# Swapping side chains on a minibinder for a CHAD domain

The target, a CHAD domain-containing protein from Ignavibacteria: MALKDKFRIKGLDINKKFCKSSYIILQNKFNMVIKLCKRYLKDDSNENLHQLRIALRRFRYTMEIFVACYKEKEFNLAYKIIQKLQDELGKGRDLDVLLEKIDNFEKFNFHQLKENILKEKEIIKDTIKKEIVKFVEQKNDFNFLIKKR

The starting minibinder, 90 residues long: MRRRRRRRLSKSDREALEELLEELLEEFEKEFNEDVGDLDEEFEEILKHNGDDDDVDEELFKRFIKVLRRIARNFFRKVRVLRDLFKGLL

This is the structural model for those sequences.
Amino acid sequence: MALKDKFRIKGLDINKKFCKSSYIILQNKFNMVIKLCKRYLKDDSNENLHQLRIALRRFRYTMEIFVACYKEKEFNLAYKIIQKLQDELGKGRDLDVLLEKIDNFEKFNFHQLKENILKEKEIIKDTIKKEIVKFVEQKNDFNFLIKKR
Amino acid sequence: MRRRRRRRLSKSDREALEELLEELLEEFEKEFNEDVGDLDEEFEEILKHNGDDDDVDEELFKRFIKVLRRIARNFFRKVRVLRDLFKGLL
Repeated sequence: MALKDKFRIKGLDINKKFCKSSYIILQNKFNMVIKLCKRYLKDDSNENLHQLRIALRRFRYTMEIFVACYKEKEFNLAYKIIQKLQDELGKGRDLDVLLEKIDNFEKFNFHQLKENILKEKEIIKDTIKKEIVKFVEQKNDFNFLIKKR
Repeated sequence: MRRRRRRRLSKSDREALEELLEELLEEFEKEFNEDVGDLDEEFEEILKHNGDDDDVDEELFKRFIKVLRRIARNFFRKVRVLRDLFKGLL
């Protein structure tokens, strides 16, 4: 065994161990995102949407933490897909919050605004479902997260 | 005269819109706190998988801070967009 600088050996082992754990963690979170996407497509309840948004948020944070472990091109493509999906779901949430606050506030002052929000919500809901179907069909773009055995 | 839109809203309507803006801003702050909480939970989970190595912990913390900065920038961007939208209505 060659004598090695403790710091250089430690740095190499850290990168290998750190990135090895990322494959396990990201794979599990990706599978959860896929599962919750399919659940939402079957039942578009607010609770299912909420759970999907949480899973997407956590998956994105984990991707960002482990960014250095992956090739830039494949990672950035996958990240943009997740970012877009999260942004679309966030717009839907923002409209739901706005409707809730308007309903609790003063009805006649907001009649036209409420109608406009409901129209936009229907458009956003359709967009979200289309993007989720597309994401589930494109899951092979995320194969780089799965370390082949 | 940068703004050409006359206010058609009564004083009570303007007050209602300002109260709505404040309630929406409070909801954005709640969402931001939930985002940070979710990040903290992921950070703790990753720490468990990597053990108590000082160099690994330092690198992980640097990455955690970068993610937190992105969450904060996104929050402030949403607040600015919302305020600008309501300014156009008032």

The target's site was mostly helical. A basic patch (Lys29, Arg53, Arg57, Arg58) lay between two largely nonpolar surfaces, one around Leu98, Phe105 and Phe110, the other around Phe18, Ile25, Tyr61 and Ile65. The binder's helix 1 spanned all three, and helix 2 lay against the last.

All structures and binding changes here are a model's predictions, not laboratory observations. Each variant was built on the incumbent, the best design so far, and compared with it. Swapped residues are always the binder's, and the partners they touch are the target's.

## The basic patch and its flanks

The first variant combined Glu31Asp, Glu34Gln and Glu42Asp. Glu31 had paired with Arg53 but sat near the like-charged Asp94. Glu34 had no steady partner, and Glu42 had bridged Lys29 and Arg58 and hydrogen-bonded to Thr62. The variant scored above the start and became the incumbent, carrying all three swaps forward. Asp31 paired with both Arg53 and Arg57, Gln34 grazed the target, and Asp42 kept both salt bridges. The shorter acid at 31 may have placed its charge better, though no swap was tested alone.

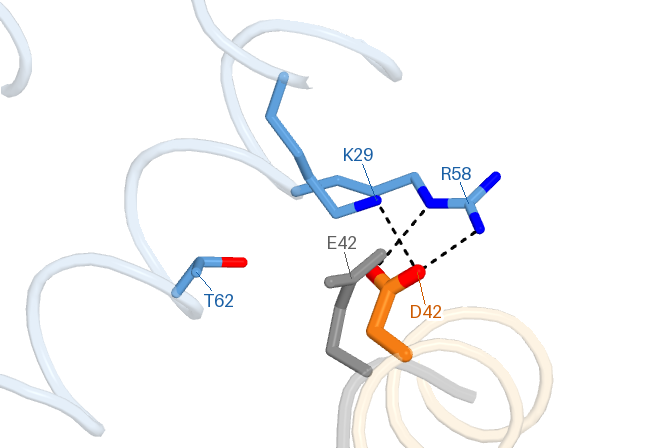
Glu42Asp beside target Lys29, Arg58 and Thr62, with the old side chain gray, the new one orange and target residues blue. Each close-up shows one of several predicted models, with close polar atoms joined by dashes; the text counts only contacts that most of the models share.

Next came Glu19Gln, Asp31Ser and Ile71Val. Glu19 had touched Phe105 and paired with Lys107, Asp31 had held Arg53 and Arg57, and Ile71 had rested on Tyr61. This set scored below the incumbent. The nonpolar contacts survived, but neutral Gln19 and Ser31 could not form salt bridges, the likeliest cost.

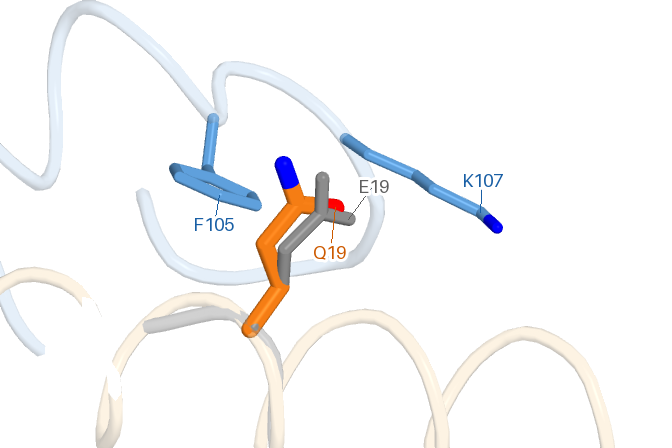
Glu19Gln with target Phe105 and Lys107.

Leu17Thr, Glu59Arg, Leu60Met and Arg63Tyr replaced residues lying against Phe110 (Leu17), Phe18 (Glu59 and Leu60) and Ile65 (Arg63). Together they scored below the incumbent. Arg59 paired with the target's Asp13, Met60 moved to Ile65, and Tyr63 hydrogen-bonded to Glu64, but Thr17 hardly reached Phe110. The new polar contacts perhaps failed to repay the packing lost on both phenylalanines.

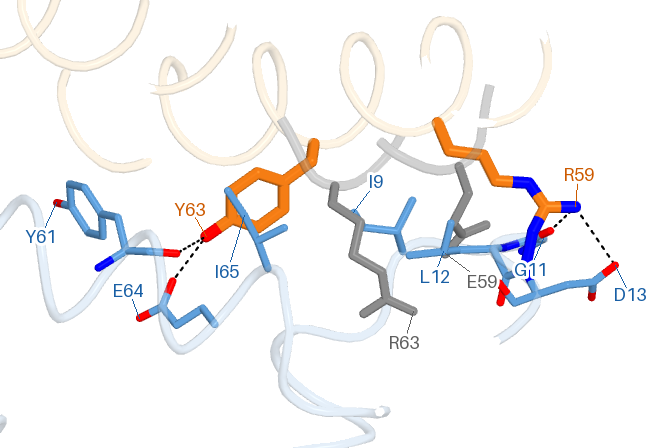
Arg63Tyr and Glu59Arg with target Ile9, Asp13, Tyr61, Glu64 and Ile65.

Another variant made Leu17Phe, Asp38Glu, Asp42Asn and Arg70Leu. Leu17 had touched Phe110, both aspartates had paired with Arg58, Asp42 also with Lys29, and Arg70 with Glu64. It scored far below the incumbent. The model could not place this binder reliably, so its contacts could not be read, although disturbing two partners of Arg58 was a plausible cause.

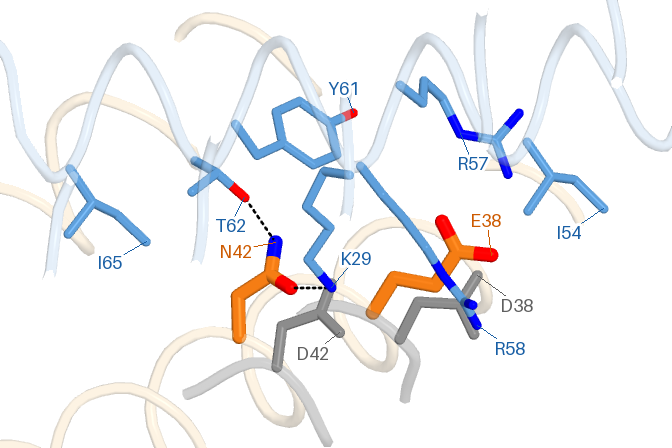
Asp42Asn and Asp38Glu near target Lys29, Arg57, Arg58 and Tyr61.

## The loop and the acidic stretch of helix 1

Glu23Ile, Asp55Glu and Leu60Phe altered a salt bridge to Lys101, a loop contact with Ile14 and a contact with Phe18, respectively. The result scored level with the incumbent, which stayed in place. In a shifted pose, Ile23 lay on Lys101 and Phe105, Glu55 only brushed Ile14, and Phe60 covered Phe18 and Ile65. Extra packing may have offset the lost charge pair.

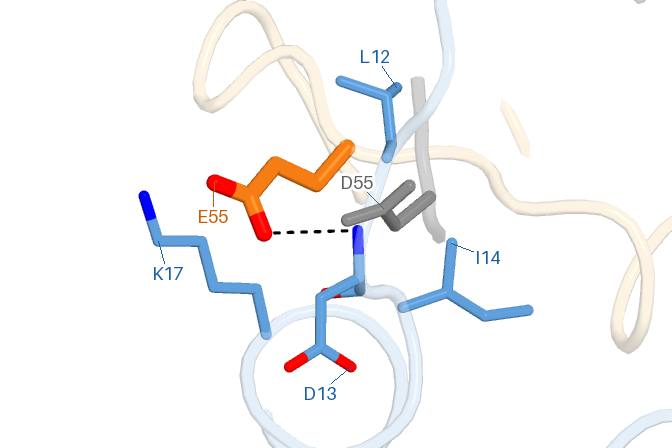
Asp55Glu near target Ile14 and Lys17, with the old binder laid onto the new pose.

Asp38Glu and Asp42Ser then changed two partners of Arg58, while Leu60Met and Arg63Asp changed residues on Phe18 and Ile65. This variant scored far below the incumbent. Glu38 kept its salt bridge, and Met60 and Asp63 still packed, but Ser42 lost the links to Lys29 and Arg58. That probably hurt, as might placing Asp63 near the target's acidic Glu64.

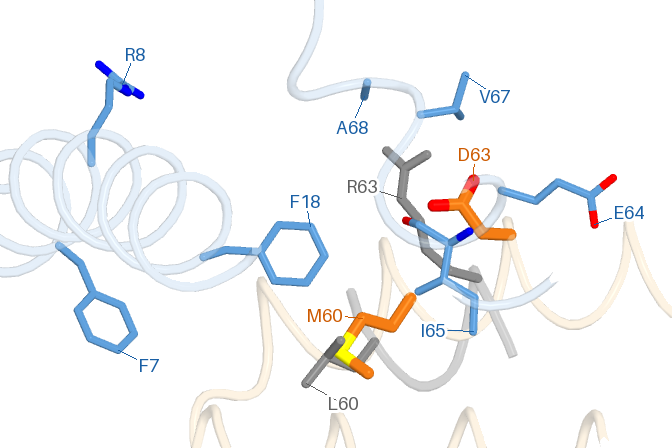
Arg63Asp and Leu60Met with target Phe18, Glu64, Ile65 and Val67.

Glu19Arg, Asp35Arg, Glu41Leu and Asn50Tyr came together. The three acids had paired with Lys107, Arg57 and Arg58, respectively, and Asn50 had hydrogen-bonded to Ser21. The combination scored below the incumbent. Tyr50 nestled against Phe18, Ser21 and Phe66, but all three charge pairs vanished and Arg35 sat beside Arg57. The binder's Asp31 also lost its bridges. Adding positive charge against a basic surface was the likely problem.

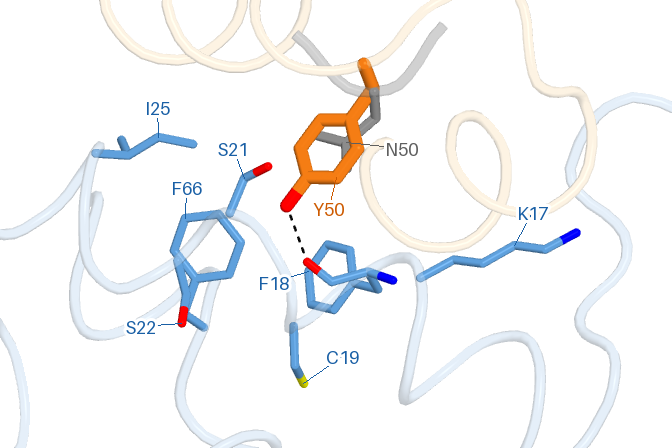
Asn50Tyr with target Phe18, Ser21, Ile25 and Phe66.

In Leu17Ile, Gln34Leu and Glu41Phe, the old residues had respectively packed on Phe110, grazed Ile54 and Arg57, and paired with Arg58. The variant scored far below the incumbent. Ile17 reached Phe108 as well as Phe110, yet Leu34 found no partner and Phe41 scarcely met Arg58. The binder's Asp31 again lost both arginines, suggesting that nonpolar side chains suited this charged stretch poorly.

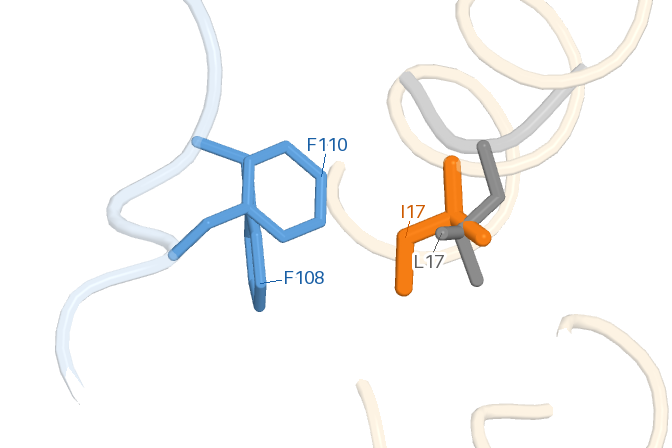
Leu17Ile with target Phe108 and Phe110.

## Side chains facing Leu98 and Tyr61

Glu23Asp, Leu24Ile, Glu59Val and Arg70His replaced partners of Lys101, Leu98, Phe18 and Glu64, in that order. They scored about even with the incumbent and were not kept. Ile24 held Leu98 and added Lys101, while the other three made faint contact or none. The salt bridges at 23 and 70 therefore looked dispensable, though new packing by the binder's Phe28 may have compensated.

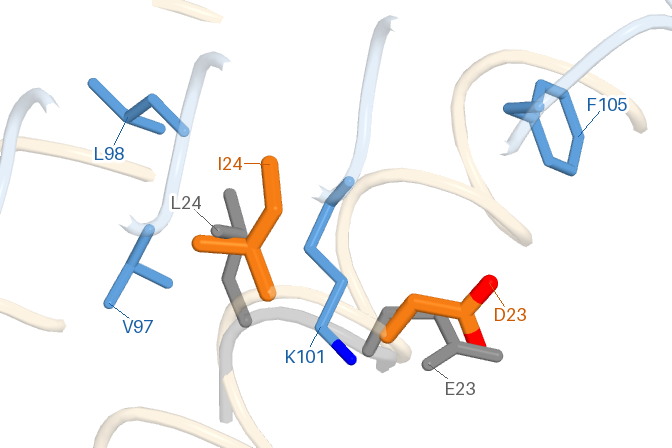
Leu24Ile and Glu23Asp with target Val97, Leu98, Lys101 and Phe105.

The next set was Leu24Phe, Asp38Ser, Leu39Trp and Glu41Gln. The leucines had rested on Leu98 and Tyr61, and both acids had paired with Arg58. It scored far below the incumbent. The pose shifted, with Trp39 on Tyr61 and Ile65 but Phe24 out of steady contact. Neither Ser38 nor Gln41 could balance the charge of Arg58, so both added bulk and lost charge were suspects.

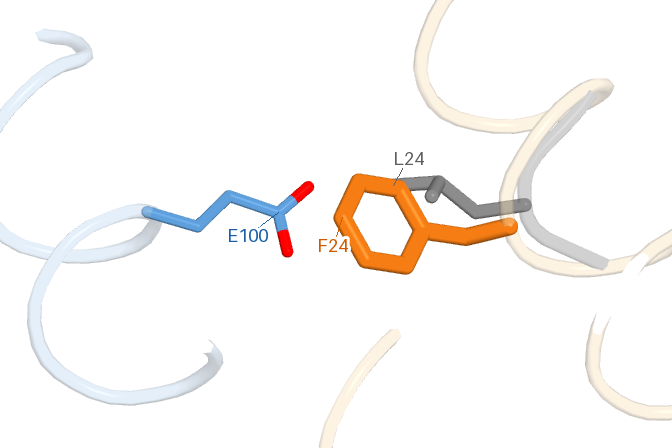
Leu24Phe near target Glu100, with the old binder laid onto the new pose.

Glu19Ile, Leu20Ile and Asp38Gln changed residues that had met Phe105 and Lys107, Lys101 and Phe110, and Arg58, respectively. This variant, too, scored far below the incumbent. Ile20 exchanged Lys101 for Phe105, while Ile19 and Gln38 still packed but formed no salt bridges. Every replacement of Asp38, even glutamate, had accompanied a large drop, hinting that both its length and its charge mattered.

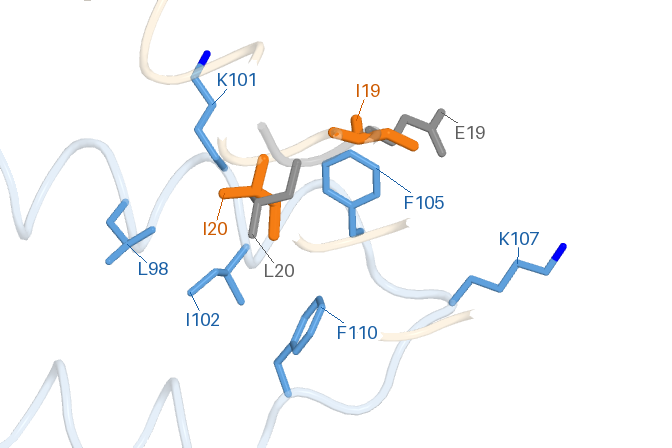
Leu20Ile and Glu19Ile with target Lys101, Phe105, Lys107 and Phe110.

Leu39Gln, Leu60Ala and Arg70Gly followed. Leu39 had touched Tyr61 and Leu60 had touched Phe18, while Arg70 had lain on Tyr61 and paired with Glu64 near the like-charged Arg60. The variant scored on a par with the incumbent, which was retained. Gln39 and Ala60 kept their partners, and Gly70 had none. Arg70's attraction to Glu64 may have been largely cancelled by repulsion from the target's Arg60.

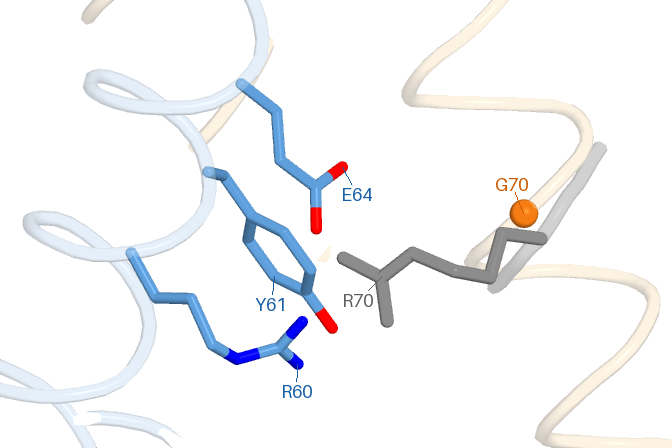
Arg70Gly with target Arg60, Tyr61 and Glu64.

## Along helix 1 and across to helix 2

Met1Phe, Asp13Glu, Asp35Ala and His49Phe were tried together. Met1 had no steady partner, Asp13 had touched Phe108, Asp35 had bonded to Arg57 and Tyr61, and His49 had lain on Ser21 and Ile25. Scoring above the incumbent, this variant took its place with all four swaps. Phe1 stayed free, Glu13 remained on Phe108, and Ala35 packed on Arg57 without the polar bonds. Phe49 added Ile24 to its contacts. A nonpolar ring against two isoleucines was a plausible gain, though it was never isolated.

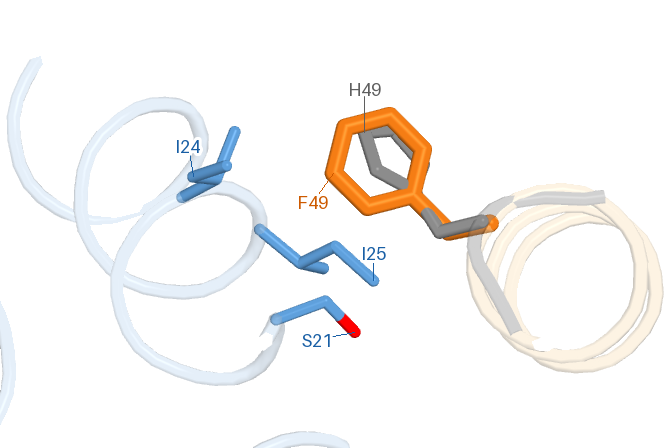
His49Phe with target Ser21, Ile24 and Ile25.

Arg3Lys and Phe28Tyr changed residues without steady contacts, and Arg70Met changed the partner of Glu64. The trio scored level with the new incumbent and was set aside. Lys3 stayed free, Tyr28 brushed Asp94, and Met70 lay on Tyr61 and Glu64. The binder's Lys66 took over the salt bridge to Glu64, which may have covered the loss.

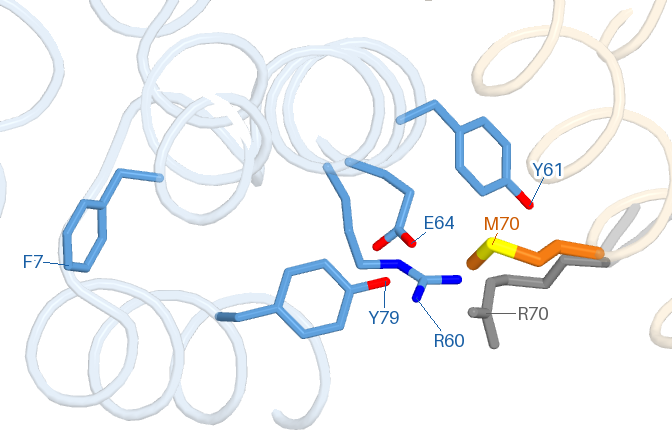
Arg70Met with target Arg60, Tyr61 and Glu64.

Leu17Phe, Gln34Ile, Ala35Glu and Ile71Phe replaced residues touching Phe110, the edge of Ile54, Arg57 and Tyr61, respectively. The variant scored far below the incumbent. Both new rings packed, and Glu35 paired with Arg53 and Arg57, but Ile34 lost contact. Elsewhere the binder's Asp31 lost Arg53 and its Glu23 lost Lys101. Glu35 may have competed with Asp31, although the contacts did not fully explain so large a drop.

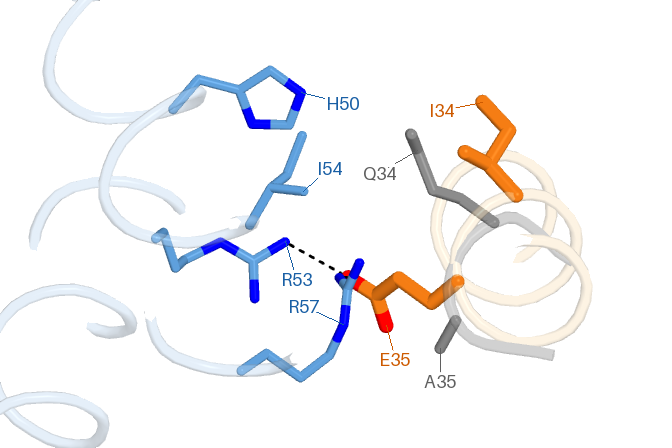
Ala35Glu and Gln34Ile with target His50, Arg53, Ile54 and Arg57.

Arg2Pro, Phe28Tyr and Glu58Arg all changed binder residues that lacked steady contacts. The variant scored neither above nor below the incumbent, which remained. Pro2 grazed Asn116, Tyr28 grazed Asp94, and the binder's new Arg58 touched nothing steadily. These positions were probably too peripheral to matter much.

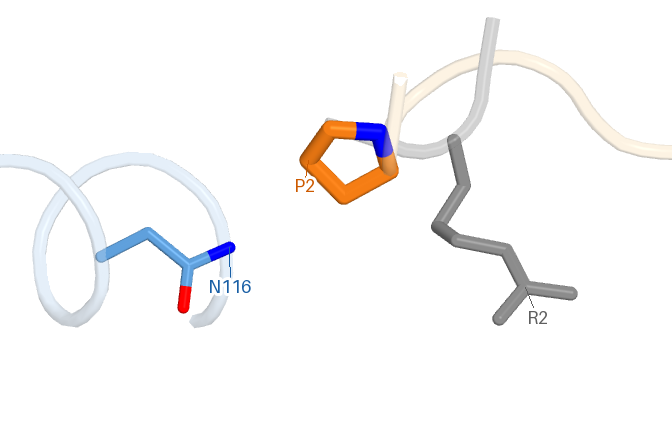
Arg2Pro near target Asn116.

Glu19Asn, Glu23Gln, Phe49Tyr and Asp57Ser came next. Glu19 had touched Phe105, Glu23 had paired with Lys101, Phe49 had covered Ser21, Ile24 and Ile25, and Asp57 had met Lys16 and Phe18. This set scored below the incumbent. Asn19 and Tyr49 kept those contacts, Gln23 traded its salt bridge for a hydrogen bond to Asn104, and Ser57 lost contact. Since Glu23 had been replaced before without a drop, losing Asp57 or the charge at 19 seemed the likelier cause.

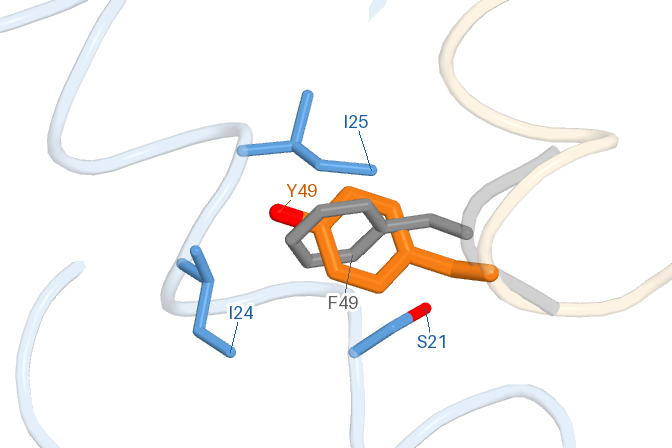
Phe49Tyr with target Ser21, Ile24 and Ile25.

With Glu13Tyr, Leu20Val and Gln34Val, the old residues had respectively touched Phe108, packed among Lys101, Ile102 and Phe105, and grazed Ile54 and Arg57. The variant scored below the incumbent. Tyr13 added Phe110, but Val20 reached only Phe105 and Val34 hardly met Arg57. Valine was probably too short at 20, and, as with the other nonpolar swaps at 34, the bridging by the binder's Asp31 suffered.

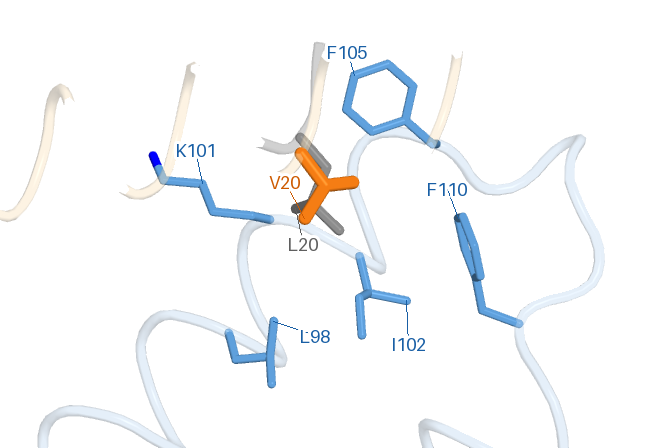
Leu20Val with target Leu98, Lys101, Ile102, Phe105 and Phe110.

## What the target wants from a binder

The best design carried Met1Phe, Asp13Glu, Glu31Asp, Glu34Gln, Asp35Ala, Glu42Asp and His49Phe. It scored far above the start, with a confidently predicted interface.

Its sequence: FRRRRRRRLSKSEREALEELLEELLEEFEKDFNQAVGDLDEDFEEILKFNGDDDDVDEELFKRFIKVLRRIARNFFRKVRVLRDLFKGLL

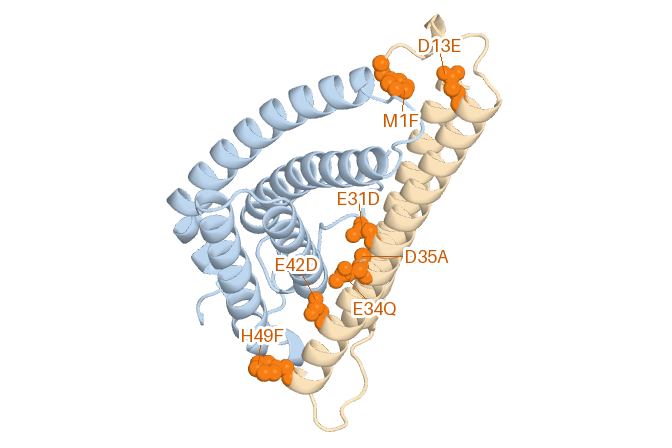
The final complex, with the target pale blue, the binder pale orange and side chains that differ from the start as orange spheres.

Because swaps came in groups, each preference is an inference. The predictions favored acids facing the target's basic patch: binder Asp31 for Arg53 and Arg57, Asp38 and Glu41 for Arg58, and Asp42 for Lys29 and Arg58. More acid was not always better, since alanine served at binder position 35.

On the flanks, they favored binder leucines at 17 and 20 against the target's Ile102, Phe105 and Phe110, and leucine or isoleucine at 24 against Leu98. At the other end, binder Ile46 and Phe49 covered the surface around the target's Ile25, and binder Ile71 rested on Tyr61. Binder Glu19, Asp57 and Arg63 also seemed worth keeping, whereas positions 23, 60 and 70 tolerated several side chains.

The predictions argued against neutralizing the binder's central acids, lengthening Asp38, putting nonpolar residues at 34 or 41, changing the shape of Leu17 or Leu20, and placing positive charge opposite the target's arginines.